The target is an ABM domain-containing protein: MTMVVAILQAKPGQEDTLEEALREVAARSREEPGAMAYTVGRRQGGRFLVAERYADRAACDAHFAAPYVTGLLARFPELLDGEPQVELTDVVTGFVR

The starting binder is an antibody Fv: VH: QVQLVQSGAEVKKPGASVKVSCKASGYNILQDFIHWVRQAPGQGLEWMGRIWLLGGVTKYAPRLQDRVTMTRDTSTSTVYMELSSLRSEDTAVYYCARTWILLPHSPDVWGQGTTVTVSS VL: DVVMTQSPLSLPVTLGQPASISCKSSQSLLDSRGNTLLNWFQQRPGQSPRRLIYKASMRASGVPDRFSGSGSGTDFTLKISRVEAEDVGVYYCMQGIQFPWTFGQGTRLEIK

In silico complex, binder last:
């Protein structure tokens, strides 16, 4: 299992636009056979937390190669206030209900 | 502070392949792109291609696309550039360079360079 | 491919005097968001390239303010207001508007 955690700070005025884009990525990711979880949280001030889980590194690679992901990447200079923070690692332990 | 450290010099014969590594260090590097640029002796700079470290998506220069392959290992934050069917004109210093995700058109951090010599 | 043409190719300069390097592109470097995607790099003898200027006029972090970039569309200039000994090297412009990225031929700056 591979996990990814991302922190995205929206530019002022781009909070709802970023949320809409993340909702679309989540919807598309649900159709990926190797995507096990894609959860988006929104904090005050347009700070987004994205928690992702993939069956393996290959599934994670397939997700980040998808056009709806690379398309969102291309919009980051106009959507984000500062760089995204992205961490990727193997899962040591956990559960989902 | 992003740093890029490349593998050591290589001497190859024509027809062989070379694989150069570029290890990225620094917080939050996985979202960035790594580019490869080469410089033949006494010559200018030639862009070879790039790879997105997190997604592994590549773009290659058309002149080289049949001979170049870029791969990465996210667990070590390392990028590899492999050039096959080497010719004497491939003798050059090979640089890796990072573009920050919010300034994707401007390489800001460069590796120290790797000399590849192709000779009979 | 976008062709980048630098002039002069060799630039001897007296220490403390200004220097100016021209770069011309075969097509506009202006993107749809209004950014001009022209970079300037310095390569000191035996060293890797170092970014000086991005987006035609933005000075990179840690670059002395005697370096400045200007220009738009297809015509660009790098200026050094007062050349210092450490400025010896080769200067390259690079376009970032389309792949493959392309560089100018380089301008060798020397102290005479």

Binder residues carry the prefix H: or L: for the heavy or light chain and are numbered sequentially along each; target residues have no prefix. Every structure and outcome here comes from computation, not from an assay.

The site combines hydrophobic helix residues (F64, A65, L73, F76), a loop bearing E83 and P84, and a strand running from V86 to L88. In the starting design, CDR-H1 hydrogen-bonds to E83 and to the backbone of P84 and V86. CDR-H2 lies against F64, A65, L73 and L88, while CDR-H3 covers L73, F76, P77 and the loop. At the edges, H:R72 forms a salt bridge with D61, H:T74 hydrogen-bonds to R57, and L:R33 pairs with E78. Each design is compared with the incumbent, the best binder so far, and only mutations in a new incumbent carry forward.

## Design 1: H:L30G+H:G55K

The H:L30G+H:G55K variant is built from the starting design and is predicted to be the weaker binder. Originally, H:L30 grazes L88 and H:G55 sits just within reach of D61, F64 and A65. The variant cannot be placed reliably on the target, so its contacts are unknown. Glycine may loosen CDR-H1, or lysine may crowd the helix, but the pair does not separate these effects. The starting design remains the incumbent.

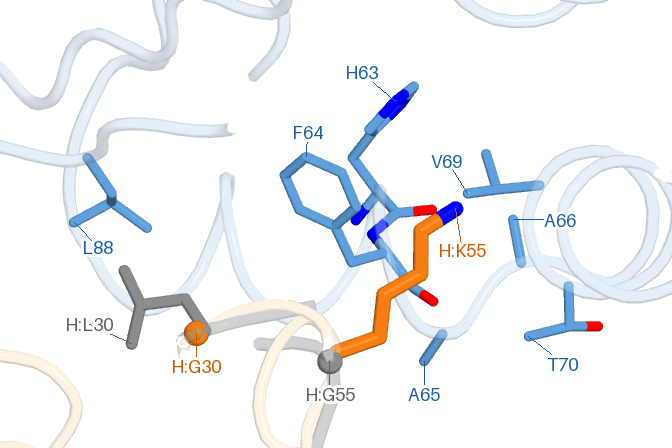
H:G55K and H:L30G are overlaid on the earlier pose near F64, A65 and L88, with old side chains gray, new ones orange and target residues blue. Throughout, dashed lines are the polar contacts of just the one model drawn; the description keeps to bonds found in a majority of the models.

## Design 2: H:W100K

Carrying H:W100K, the binder is predicted to bind far better than the incumbent. This CDR-H3 tryptophan both touches E83 and hydrogen-bonds to it, whereas lysine keeps only the packing. H:N28 also loses its hydrogen bond to E83, and the acidic H:D32 comes close to that glutamate. The contacts alone therefore do not explain the gain. A flexible, positively charged side chain plausibly suits this acidic neighborhood better than a bulky ring does. H:W100K carries forward.

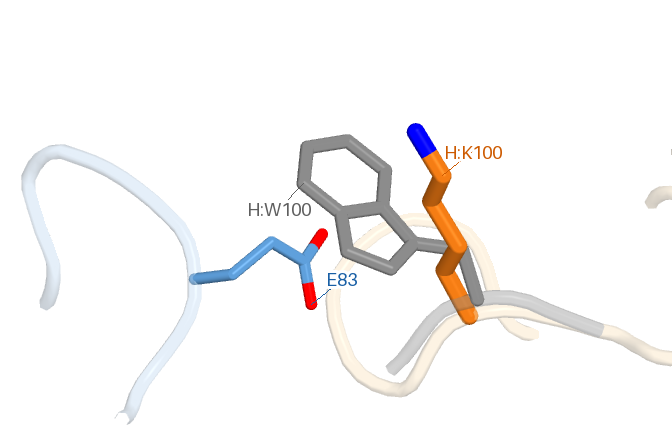
H:W100K is shown beside target E83.

## Design 3: H:F33L+H:L54M+H:L102K

H:F33L+H:L54M+H:L102K is expected to impair binding. The smaller H:L33 no longer reaches L73, while H:M54 keeps F64 and adds V86. H:K102 gives up leucine's packing against F76 and L80; it hydrogen-bonds to the L80 backbone but brings its positive charge near K11. Lost hydrophobic contact and charge repulsion may outweigh the additions, which include H:L30 against L88 and H:R72 against D61. No single mutation can be blamed, and none is kept.

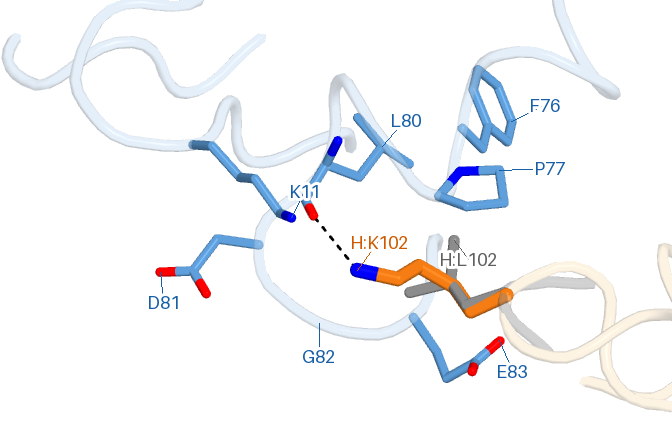
H:L102K is shown with target K11, F76, P77 and the loop from L80 to E83.

## Design 4: H:L54Y

With H:L54Y, predicted binding comes out far weaker than for the incumbent. H:L54, in CDR-H2, rests against F64, and the tyrosine variant has no dependable bound arrangement. A longer, rigid ring with a polar tip may not fit where leucine does, even with an aromatic partner available. Leucine stays.

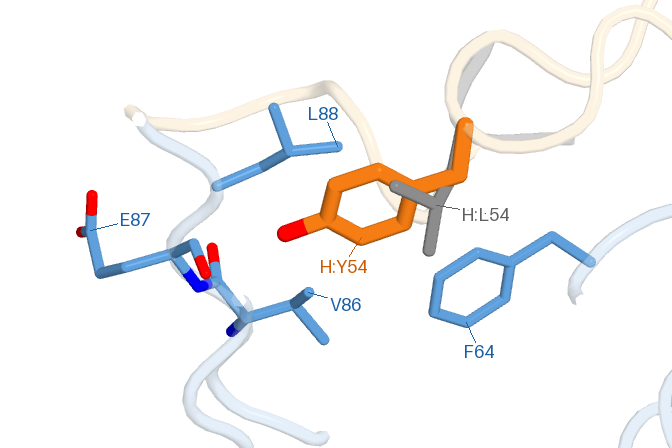
H:L54Y is overlaid on the earlier pose beside target F64, V86, E87 and L88.

## Design 5: H:G55W

The H:G55W variant's predicted affinity sinks far below the incumbent's. Glycine only brushes D61, F64 and A65, and with tryptophan the binder's placement becomes uncertain. Sparse contact need not mean spare room: having no side chain may be what lets CDR-H2 turn so close to the helix. The mutation is dropped.

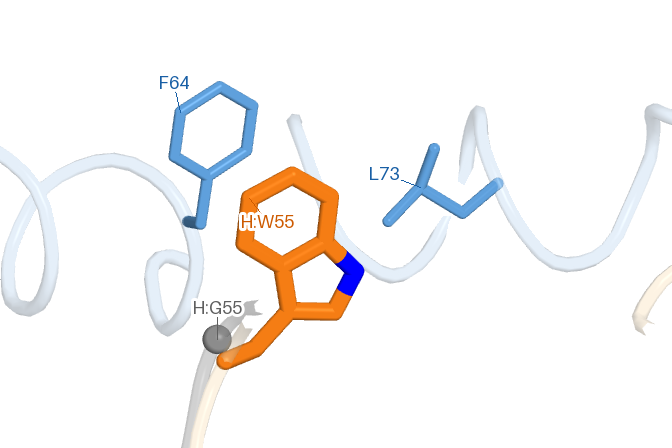
H:G55W is shown with target F64 and L73.

## Design 6: H:Q31L+H:K100R

Computationally, the binder carrying H:Q31L+H:K100R compares favorably with the incumbent. In CDR-H1, H:L31 surrenders glutamine's hydrogen bond to the P84 backbone but packs against V86 as well as P84, two nonpolar partners that suit leucine. H:R100 stays against E83 and adds a salt bridge, while H:F33 loses touch with L73. Either mutation could supply the gain, and both pass into the new incumbent.

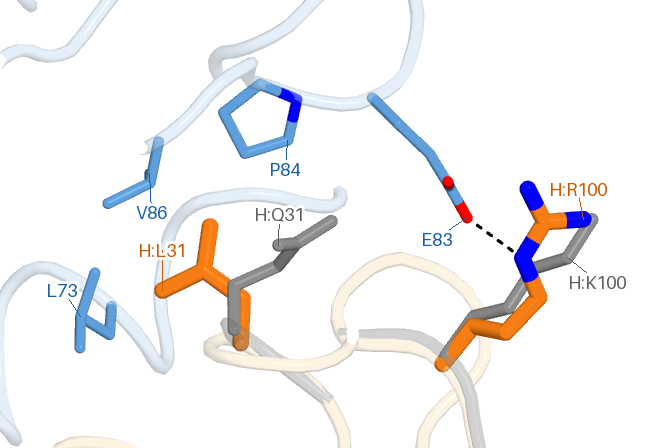
H:Q31L and H:K100R are shown with target L73, E83, P84 and V86.

## Design 7: H:L30F

Built from this new incumbent, the H:L30F variant is modelled as the weaker binder. H:L30 lies along the strand at V86 and E87, whereas phenylalanine keeps V86 and exchanges E87 for L88. That apparently reasonable hydrophobic trade does not explain the loss, although a flat ring may follow the strand less well than a branched chain. H:L30 is retained.

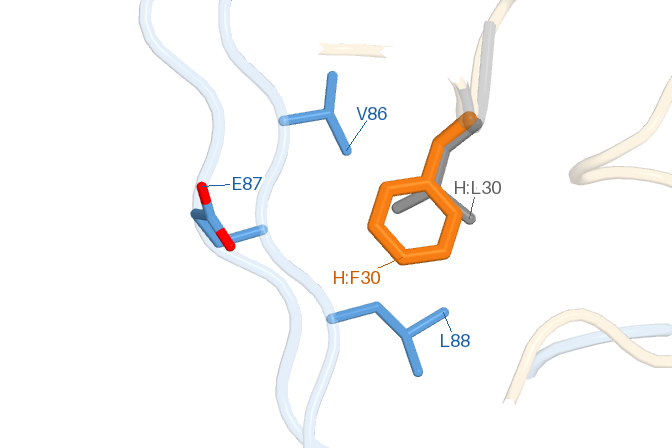
H:L30F is shown along target V86, E87 and L88.

## Design 8: H:L31N+H:I101L

Carrying H:L31N+H:I101L, the binder is predicted to bind worse than the incumbent. H:N31 restores a hydrogen bond to the P84 backbone but loses V86. In CDR-H3, H:L101 keeps isoleucine's partners, F76 and P84, and adds L73. As in design 6, the result is consistent with nonpolar packing at H:31 being worth more than the hydrogen bond, though the altered branching at H:101 could also be responsible. Neither mutation is kept.

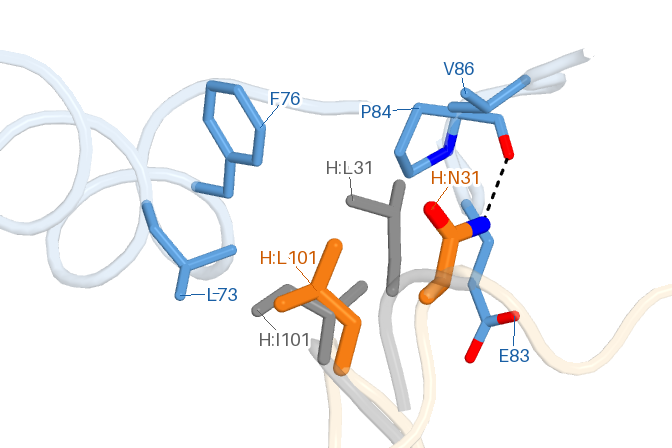
H:I101L and H:L31N are shown with target L73, F76, P84 and V86.

## Design 9: H:L30V+H:W52N+H:R100G

H:L30V+H:W52N+H:R100G is expected to impair binding severely. The mutations touch all three heavy-chain loops: H:L30 on V86 and E87, H:W52 on F64, T70 and L73, and H:R100 at its salt bridge with E83. No trustworthy complex emerges for the variant. Shrinking all three side chains probably removes too much support at once, but their shares are unknown. The incumbent stands.

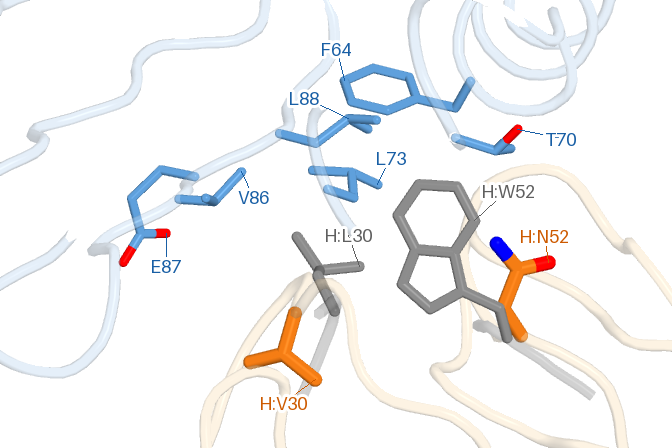
H:W52N and H:L30V are shown with target F64, T70, L73 and the strand from V86 to L88.

## Design 10: H:R100N

With H:R100N, computed binding comes out weaker than for the incumbent. Asparagine still touches E83 but replaces the salt bridge with a hydrogen bond, and H:N28 gains a bond to the P84 backbone. Because only one residue changes, the comparison suggests that E83 prefers a long, positive partner to a short, neutral one. Asparagine is not adopted.

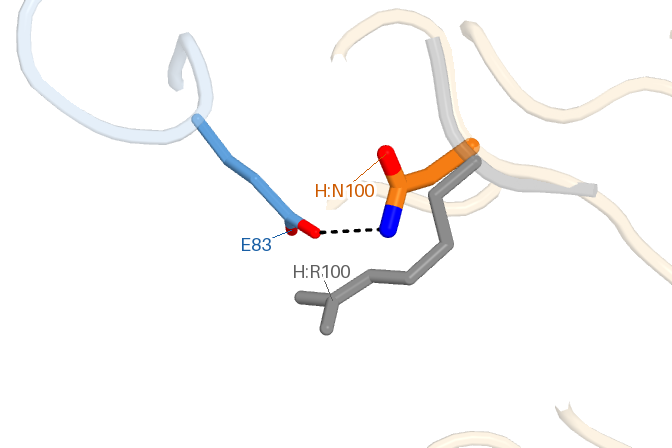
H:R100N is shown next to target E83.

## Design 11: H:G55A

The H:G55A variant's affinity is predicted to fall below the incumbent's. Alanine packs against F64, where glycine only skims the helix, yet the added contact brings no net benefit. Since both a methyl group and the tryptophan of design 5 are penalized, this position probably needs glycine's small size or its backbone freedom. Glycine stays.

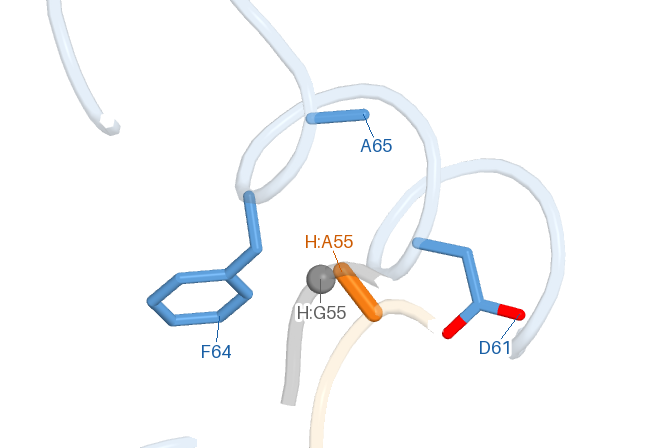
H:G55A is shown with target D61, F64 and A65.

## Design 12: H:W52L+H:R100K+H:H105N

Computationally, the binder carrying H:W52L+H:R100K+H:H105N binds more favorably than the incumbent. Where tryptophan covers F64, T70 and L73, H:L52 makes only glancing contact with L73. H:K100 remains against E83 without the salt bridge, and neither histidine nor asparagine at H:105 has a lasting target contact. These changes do not account for the improvement. A smaller residue at H:52 might let neighboring loops settle better, but no mutation is isolated. All three carry forward.

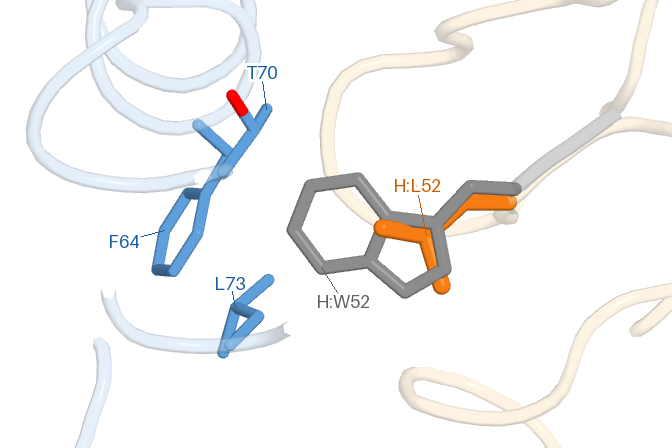
H:W52L is shown with target F64, T70 and L73.

## Design 13: H:V57I+H:I101F

The H:V57I+H:I101F variant, built from the updated incumbent, is predicted to be by far the weaker binder. The partners are unchanged: H:57 meets A65, and H:101 meets L73, F76 and P84. They thus offer no explanation, but both mutations add bulk and may overfill sites that are already snug. Both are discarded.

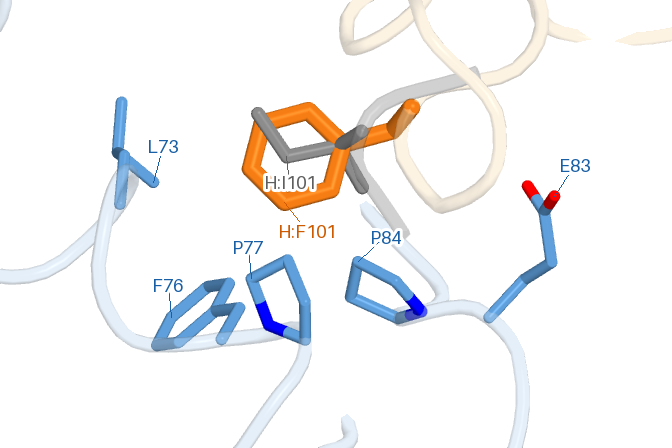
H:I101F is shown among target L73, F76, P77, E83 and P84.

## Design 14: H:L30V+H:K100R

Carrying H:L30V+H:K100R, the binder is expected to bind worse than the incumbent. The shorter H:V30 holds V86 but loses E87, while H:R100 regains the salt bridge with E83. Reduced reach along the strand is a plausible cause, although arginine may also contribute. Restoring a salt bridge evidently does not guarantee a better design, and the incumbent is unchanged.

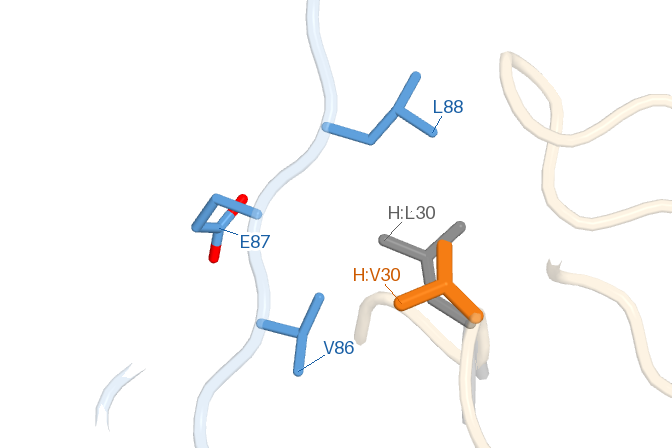
H:L30V is shown beside target V86, E87 and L88.

## Design 15: H:K100N

H:K100N is predicted to impair binding. Asparagine preserves the packing against E83 and even adds a hydrogen bond, but it removes the positive charge. Together with design 10, this suggests that charge and reach matter more here than a hydrogen bond. Lysine stays.

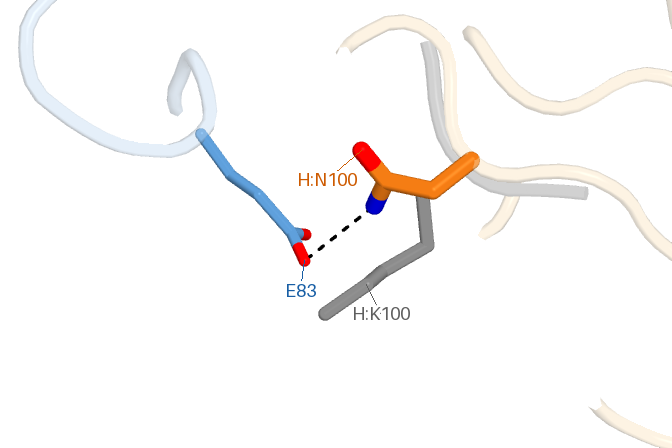
H:K100N is shown with target E83.

## The resulting binder

The best of the series is design 12, which differs from the start by H:Q31L+H:W52L+H:W100K+H:H105N. It is predicted to bind far better than the start, with a confidently modelled interface.

Its sequence is: VH: QVQLVQSGAEVKKPGASVKVSCKASGYNILLDFIHWVRQAPGQGLEWMGRILLLGGVTKYAPRLQDRVTMTRDTSTSTVYMELSSLRSEDTAVYYCARTKILLPNSPDVWGQGTTVTVSS VL: DVVMTQSPLSLPVTLGQPASISCKSSQSLLDSRGNTLLNWFQQRPGQSPRRLIYKASMRASGVPDRFSGSGSGTDFTLKISRVEAEDVGVYYCMQGIQFPWTFGQGTRLEIK

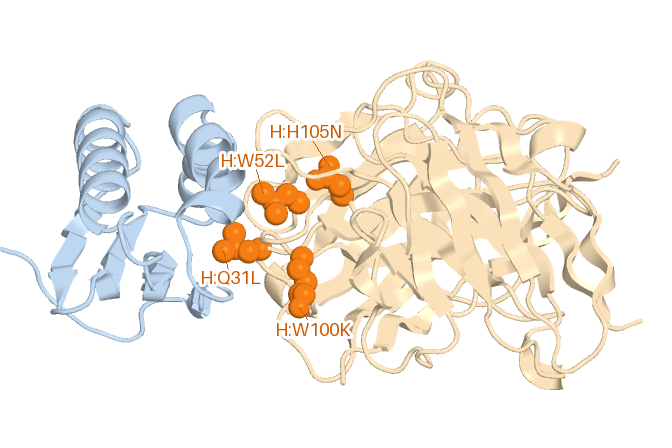
The whole complex is shown with the target pale blue, the binder pale orange and the side chains that differ from the start as orange spheres.

The predictions favor a heavy-chain interface that is largely hydrophobic, with a positive residue facing E83. Lysine at H:100 has the clearest support, outperforming both tryptophan and asparagine as a single change. Arginine also beats asparagine, but it is never compared with lysine in isolation.

Elsewhere, the favored side chains are medium-sized and aliphatic: H:L30 on V86 and E87, H:L31 on L73, P84 and V86, H:L54 on F64, H:V57 on A65, and H:I101 and H:L102 around F76 and the adjoining loop. Leucine is accommodated at H:52, although the evidence there, as at H:31, H:57, H:101 and H:102, comes only from combined mutations. Polar contacts from H:N28 to the V86 backbone, H:R72 to D61 and H:T74 to R57 persist but are untested.

The predictions disfavor replacing H:G55, introducing aromatic rings at H:30 or H:54, and placing a neutral residue at H:100. More tentatively, they argue against extra bulk at H:57 or H:101 and against a positive charge at H:102, close to the target's K11.